Scientist: The target is a bacterial HicB family antitoxin from a type II toxin-antitoxin system: MAGYQAEFKPEGDAIVVTFPDVGYGATQGATEAEAMEMAEDFLVMAIGDLIKQGKDMPEATTRRGRKYRWIKLPALASVKVELHRALKDSGVRKAELARRLKISRGNVDRLFDLRHNTRLELLEAAFAVLGRRLLIGVEKAA

The starting minibinder is: MKLKKFGKNYLFRVSKDEKYKLPYLIKSLKLSEFELFIHNKKGIYIMLVPEKYVSKEIIEYAKQ

Co-folded model of the target and the binder:
Amino acid sequence: MAGYQAEFKPEGDAIVVTFPDVGYGATQGATEAEAMEMAEDFLVMAIGDLIKQGKDMPEATTRRGRKYRWIKLPALASVKVELHRALKDSGVRKAELARRLKISRGNVDRLFDLRHNTRLELLEAAFAVLGRRLLIGVEKAA
Amino acid sequence: MKLKKFGKNYLFRVSKDEKYKLPYLIKSLKLSEFELFIHNKKGIYIMLVPEKYVSKEIIEYAKQ
């Protein structure tokens, strides 16, 4: 799953969260639990904005210290990040993707909307147009 | 609403019942679309704004 480290910094009555690898921006929560929820939502928003702009995904780096925590994208969002990478790598235009999938351009745009609930079958078909096969892994929870 | 200094920026937290304050804040900050960062989660807005755009009047407004 895609993920980025976030810095959690107490600032008075709040915990401010930033993402060193993702760029400008911050969020916050009043408690650690709220700060985690805000960080997760922030990451979906920030990465979604980069995809909408047609930008490459930032490189995730590892940072040490108790103030850093890995924030993961939801599974569906992570698949859509990979679809975005595949689209950019292929040079295929969204119009061509729409034509080959026999769906509207608006429905193609939803494939890259990290918050839209896209059917897995459509994602598999989109990867196939881009010359890719979607592989699924599951591991034991800790 | 709450306002905190964070580095060379201010962080605003605008709660759900304060959403009506956003138009004034955004207009008063005189930001271009490239300088305004807003995170909205279910009606809670977190705004990160460079300090140079945050006047004394805006600070006083945020304390209300």
């Amino acid at each position: 799953m895609a993920g980025y480290q976030a810095e959690f910094k107490p600032e008075g009555d709040a915990i401010v969260v930033t993402f060193p690898d993702v760029g400008y921006g911050a969020t916050q929560g009043a408690t650690e639990a709220e700060a985690m929820e805000m960080a997760e939502d922030f990451l979906v928003m920030a990465i979604g904005d980069l995809i909408k702009q047609g930008k490459d995904m930032p490189e995730a780096t590892t940072r040490r210290g108790r103030k850093y925590r890995w924030i993961k994208l939801p599974a569906l969002a992570s698949v859509k990040v990979e679809l975005h990478r595949a689209l950019k790598d292929s040079g295929v235009r969204k119009a061509e993707l729409a034509r080959r999938l026999k769906i509207s351009r608006g429905n193609v745009d939803r494939l890259f909307d990290l918050r839209h609930n896209t059917r897995l079958e459509l994602l598999e078909a989109a990867f196939a147009v881009l010359g890719r096969r979607l592989l699924i892994g599951v591991e034991k929870a800790a | 609403m709450k306002l905190k200094k964070f580095g060379k920026n201010y962080l605003f937290r605008v709660s759900k019942d304060e959403k009506y304050k956003l138009p004034y804040l955004i207009k008063s900050l005189k930001l271009s679309e490239f300088e305004l960062f807003i995170h909205n989660k279910k009606g809670i807005y977190i705004m990160l704004v460079p300090e140079k755009y945050v006047s004394k009047e805006i600070i006083e407004y945020a304390k209300q």

Colleague: Every structure and binding outcome here is a prediction from a modeled interface, not a measurement.

Scientist: What does the binder mutation I38N do?

Colleague: Predicted affinity decreases sharply, so we keep the start as the parent sequence. The binder's loop residue Ile38 only grazes target Met45, yet with asparagine no reliable complex emerges. So little contact cannot explain the loss; isoleucine may support the binder's own structure.

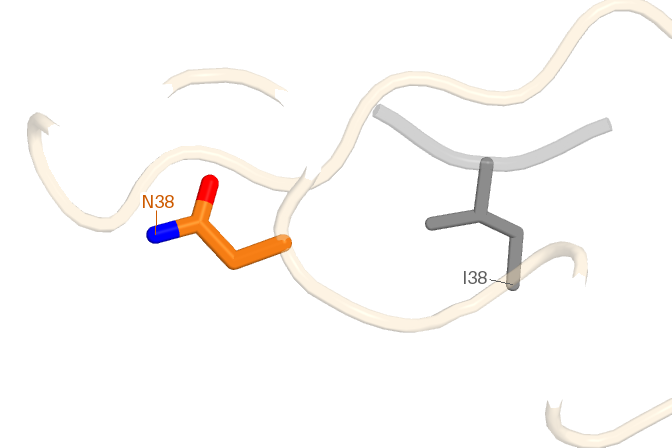
I38N overlaid on the parent's pose, with the old side chain gray, the new one orange and no target residues, otherwise blue, close enough to show. The close-ups each come from a single predicted structure, whose polar contacts are dashed; the description keeps to bonds found in a majority of the models.

Scientist: What about F37Y, H39A and L48E together?

Colleague: The calculation strongly disfavors them, and the pose becomes uncertain. In the parent sequence, Phe37 rests against target Tyr24, Gly25, Phe42 and Met45, while Leu48 lies along target Tyr24 to Ala26. His39 hydrogen-bonds to target Thr27, Asp41 and the Phe42 backbone, and packs against Met38 and Met45. Alanine cannot make those side-chain bonds, and the other mutations bring polarity to largely nonpolar contacts. Any of them could be responsible.

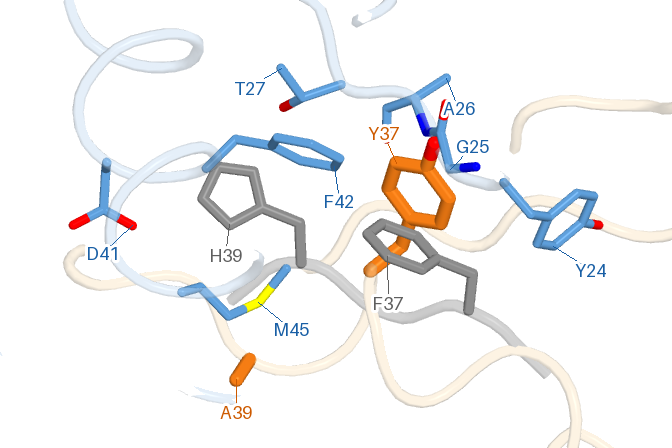
F37Y and H39A overlaid on the parent's pose, near target Tyr24, Thr27, Asp41, Phe42 and Met45.

Scientist: And F6Y, K41W and I46S?

Colleague: This candidate is predicted to bind more weakly. All three sit on binder strands. Tyr6 keeps target Val16 and Thr18 but loses Glu11. Trp41 reaches target Glu34, but gives up a positive charge beside Glu37 and Asp41. Ser46 trades packing against target Thr27, Gln28 and Met38 for a hydrogen bond to Gln28. New contacts elsewhere apparently do not compensate.

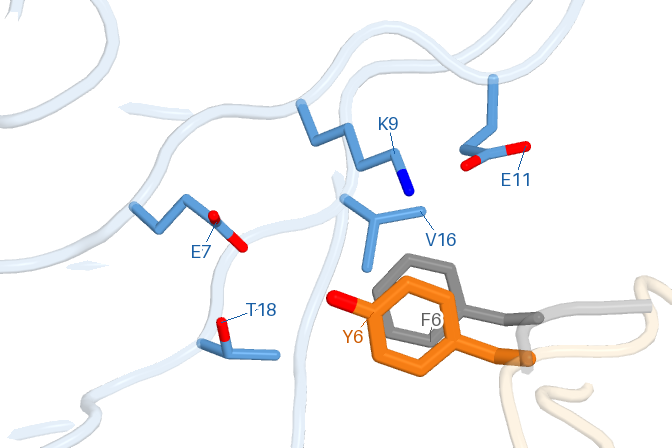
F6Y beside target Lys9, Glu11, Val16 and Thr18.

Scientist: How do K2R and I38S fare?

Colleague: They are predicted to be very harmful, leaving no dependable pose. Binder Lys2 forms a salt bridge with target Asp13, which arginine could in principle preserve. Since I38N also fares badly, I suspect the polar residue at binder position 38, though this pair does not isolate it.

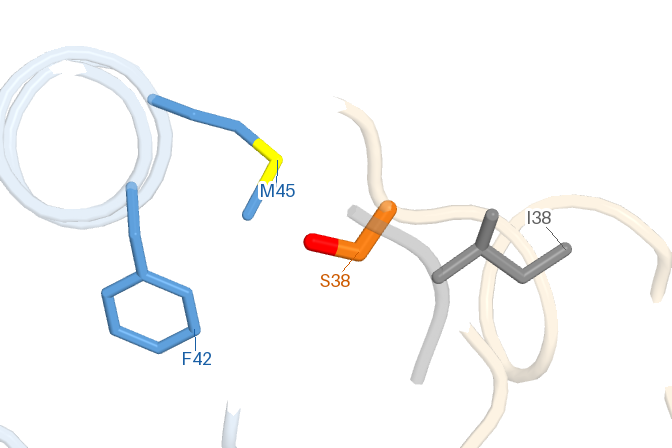
I38S overlaid on the parent's pose, near target Phe42 and Met45.

Scientist: What happens with K4H?

Colleague: Predicted affinity increases, and this becomes the parent sequence. On the binder's first strand, histidine replaces a salt bridge to target Asp13 with a hydrogen bond and still touches Ala14. Binder Arg13 gains packing and a hydrogen bond with target Gln28, while binder Leu48 loses packing against target Tyr24. The benefit may come from this wider adjustment.

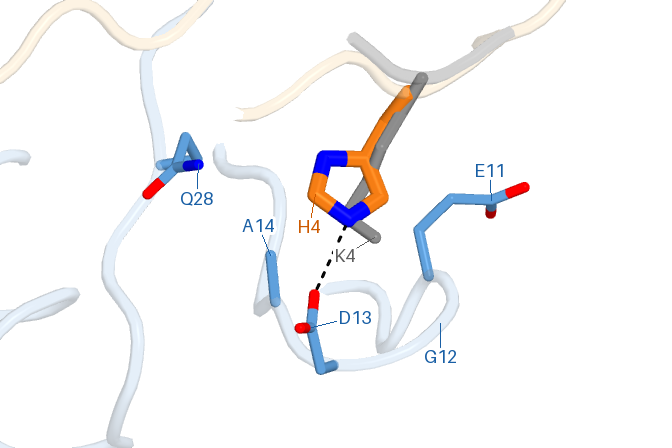
K4H with target Glu11, Asp13, Ala14 and Gln28.

Scientist: What does H39F do?

Colleague: It is strongly disfavored by the calculation, which finds no convincing complex. Phenylalanine keeps a ring on the binder's third strand but lacks the nitrogens to hydrogen-bond with target Thr27 and Asp41. The site probably needs histidine's combination of size and polarity.

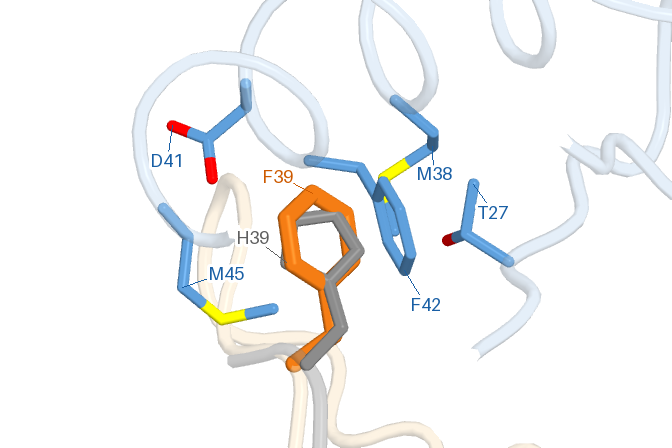
H39F overlaid on the parent's pose, among target Thr27, Met38, Asp41, Phe42 and Met45.

Scientist: And F37L?

Colleague: The candidate is predicted to bind more weakly. Leucine in this binder loop keeps target Tyr24, Phe42 and Met45, and exchanges Gly25 for Ala46. Binder Arg13 loses its hydrogen bond to target Gln28, and binder Ile46 loses target Met38. In this background, the smaller side chain may seat the binder less well.

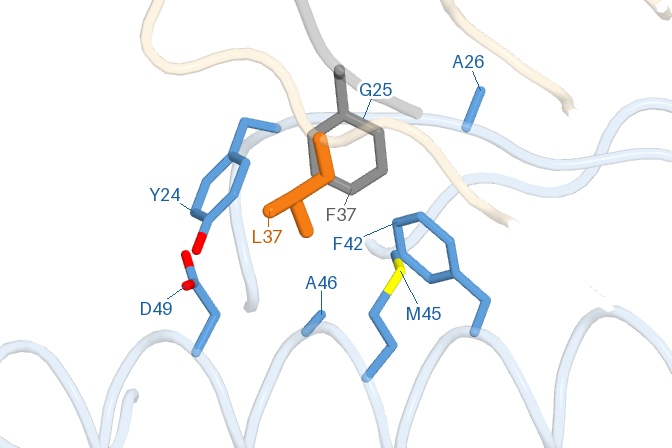
F37L near target Tyr24, Gly25, Phe42, Met45 and Ala46.

Scientist: How about I46N?

Colleague: Predicted affinity decreases. On the binder's fourth strand, asparagine hydrogen-bonds to target Thr27 and Gln28 in place of isoleucine's packing. Binder His4 switches its hydrogen bond from target Asp13 to Gln28, and binder Arg13 loses its own to Gln28. The new bonds probably cannot repay the lost nonpolar contact.

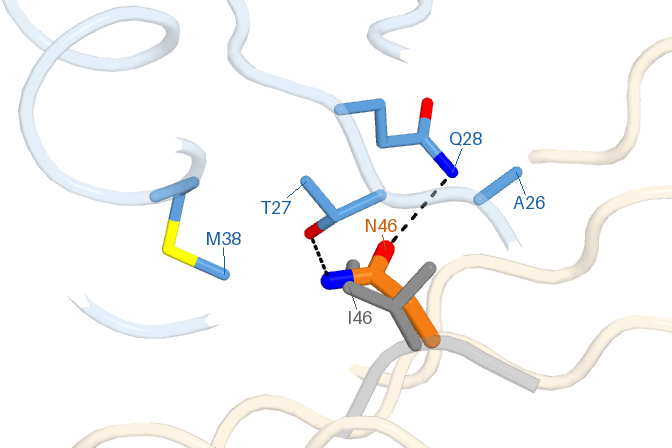
I46N beside target Thr27, Gln28 and Met38.

Scientist: And I46F at the same position?

Colleague: That is predicted to be very harmful, with no trustworthy pose. Phenylalanine is hydrophobic too, but its ring may not fit where isoleucine meets target Thr27, Gln28 and Met38. Shape seems to matter alongside polarity.

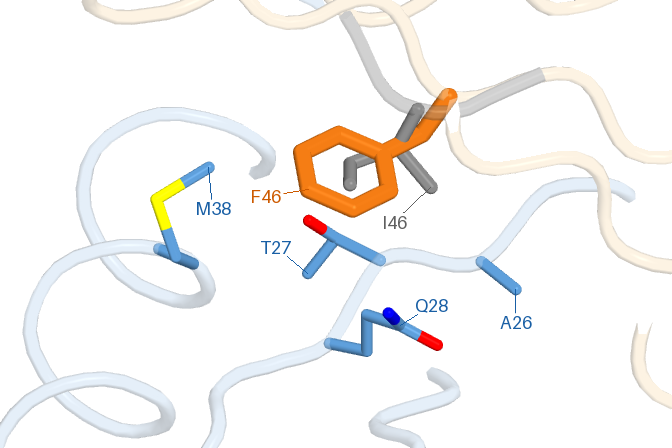
I46F with target Ala26, Thr27, Gln28 and Met38.

Scientist: What about combining H4R, N9D and F37L?

Colleague: The calculation favors this candidate, making it the parent sequence. Arg4 forms a salt bridge with target Asp13 and a hydrogen bond to the Glu11 backbone. On the binder's second strand, Asp9 packs against and hydrogen-bonds to target Tyr24, where asparagine has no lasting contact. Leu37 keeps only target Phe42 and Met45. Binder Lys41 gains a salt bridge with target Asp41, while binder Arg13 loses one with target Glu34. Because F37L alone is disfavored, the other mutations may outweigh it or change how it fits.

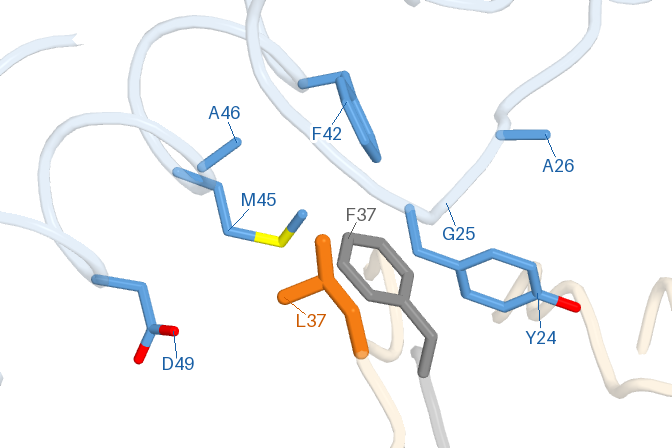
F37L in this combination, near target Tyr24, Phe42 and Met45.

Scientist: What do R13L and D17S do?

Colleague: They are predicted to be helpful, and both enter the parent sequence. Binder Leu13 packs against target Gln28, as arginine does. Loop position 17 has no steady target contact either way, and binder Ile46 loses target Gln28. The contacts do not explain the gain, though leucine might suit a site where arginine has already lost its polar partners.

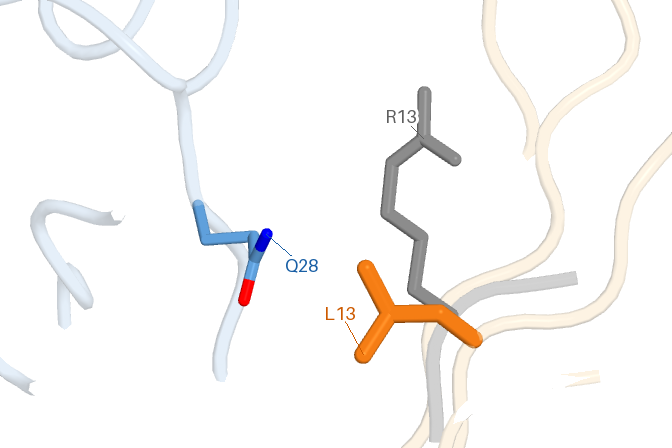
R13L beside target Gln28.

Scientist: And K21R?

Colleague: It is predicted to be harmless but no real help, so Lys21 stays. Neither side chain makes lasting target contact from this binder helix, and the charge is conserved.

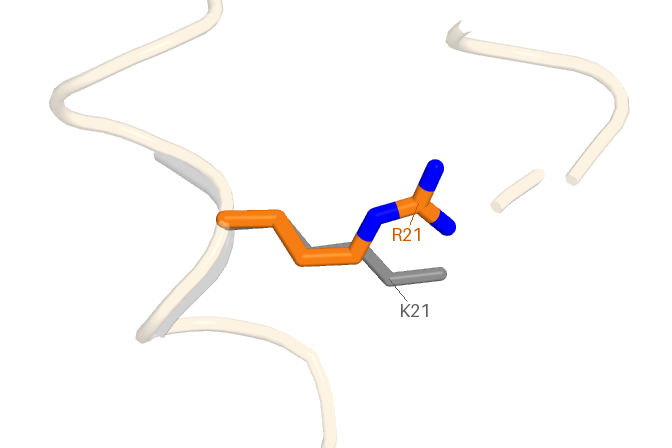
K21R, with no target residue close enough to show.

Scientist: How do H39I and I46F fare together?

Colleague: Predicted affinity decreases steeply, and no reliable pose remains. Isoleucine cannot reproduce binder His39's hydrogen bonds to target Thr27 and Asp41, while phenylalanine may crowd target Thr27. I46F alone is already strongly disfavored, so the cost of H39I is unclear.

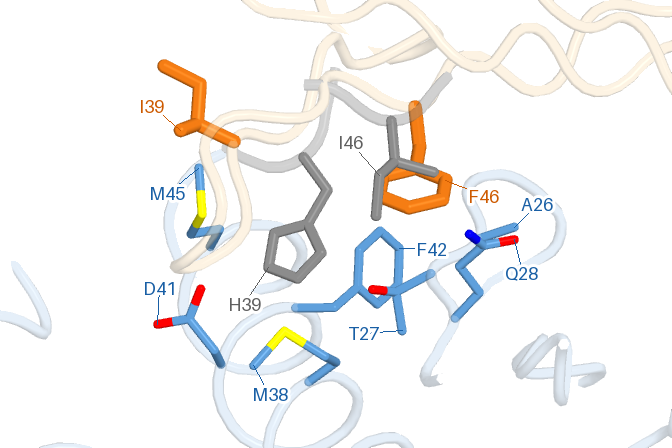
H39I and I46F near target Thr27, Gln28, Met38, Asp41 and Phe42.

Scientist: What about R4H with L11I?

Colleague: This candidate is predicted to bind more weakly. His4 keeps the hydrogen bond that Arg4 now makes to target Gln28, but loses the Asp13 salt bridge. Ile11 touches target Val16 as leucine does, and binder Glu35 gains a salt bridge with target Lys55. Losing the Asp13 pairing may matter, but histidine is favored over lysine earlier, so charge cannot be the whole explanation. Isoleucine's branching could also contribute.

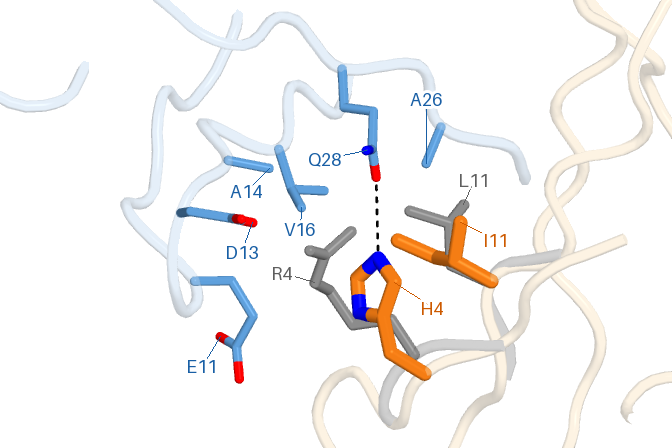
R4H and L11I with target Asp13, Val16 and Gln28.

Scientist: What does S32E change?

Colleague: Predicted affinity is essentially unchanged, and the parent sequence keeps serine. Neither residue engages the target steadily from this binder loop, so the added charge seems to have no partner.

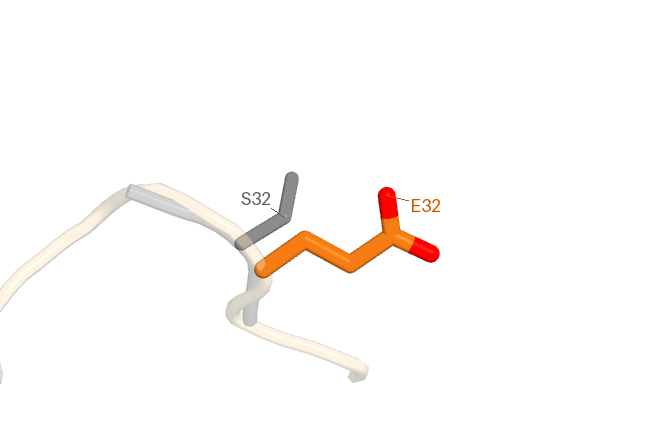
S32E, with no target residue near enough to draw.

Scientist: And D9E?

Colleague: The calculation disfavors it. Glutamate loses both the hydrogen bond and the packing that binder Asp9 makes with target Tyr24, although binder Leu37 regains contact there. The charge is identical, so the extra methylene probably misplaces the carboxylate.

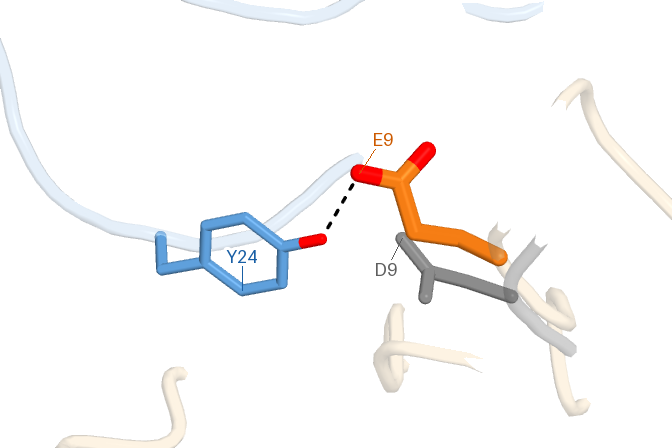
D9E beside target Tyr24.

Scientist: Which candidate is best overall?

Colleague: The one that adds R13L and D17S. It differs from the start by K4R, N9D, R13L, D17S and F37L, and is predicted to bind much more tightly, with a confidently modeled interface.

Its sequence is: MKLRKFGKDYLFLVSKSEKYKLPYLIKSLKLSEFELLIHNKKGIYIMLVPEKYVSKEIIEYAKQ

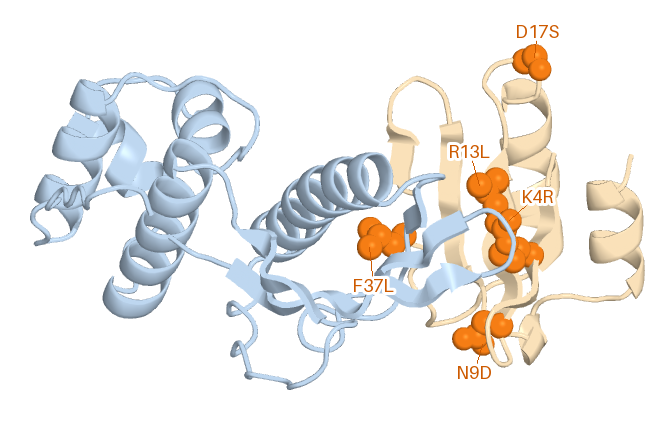
The final complex, with the target pale blue, the binder pale orange and side chains that differ from the start as orange spheres.

Scientist: So what does this target want from a binder?

Colleague: The predictions favor a hydrophobic surface with precisely placed polar groups. Binder His39 appears central, hydrogen-bonding to target Thr27 and Asp41 while packing against Met38, Phe42 and Met45. Binder position 46 prefers isoleucine against target Thr27. Position 37 takes a hydrophobic residue against target Phe42 and Met45, although leucine is favored only in combination. Binder Phe6 and Leu11 cover target Val16, Leu13 meets target Gln28, and Leu48 lies along target Tyr24 to Ala26.

Around these, the best model pairs binder Arg4 with target Asp13, binder Lys41 and Lys42 with target Asp41 and Glu37, and a short aspartate at binder position 9 with target Tyr24.

The predictions argue against removing His39's hydrogen bonds, putting polar or bulky aromatic residues at binder position 46, lengthening Asp9, or making Ile38 polar, despite its minimal contact with the target.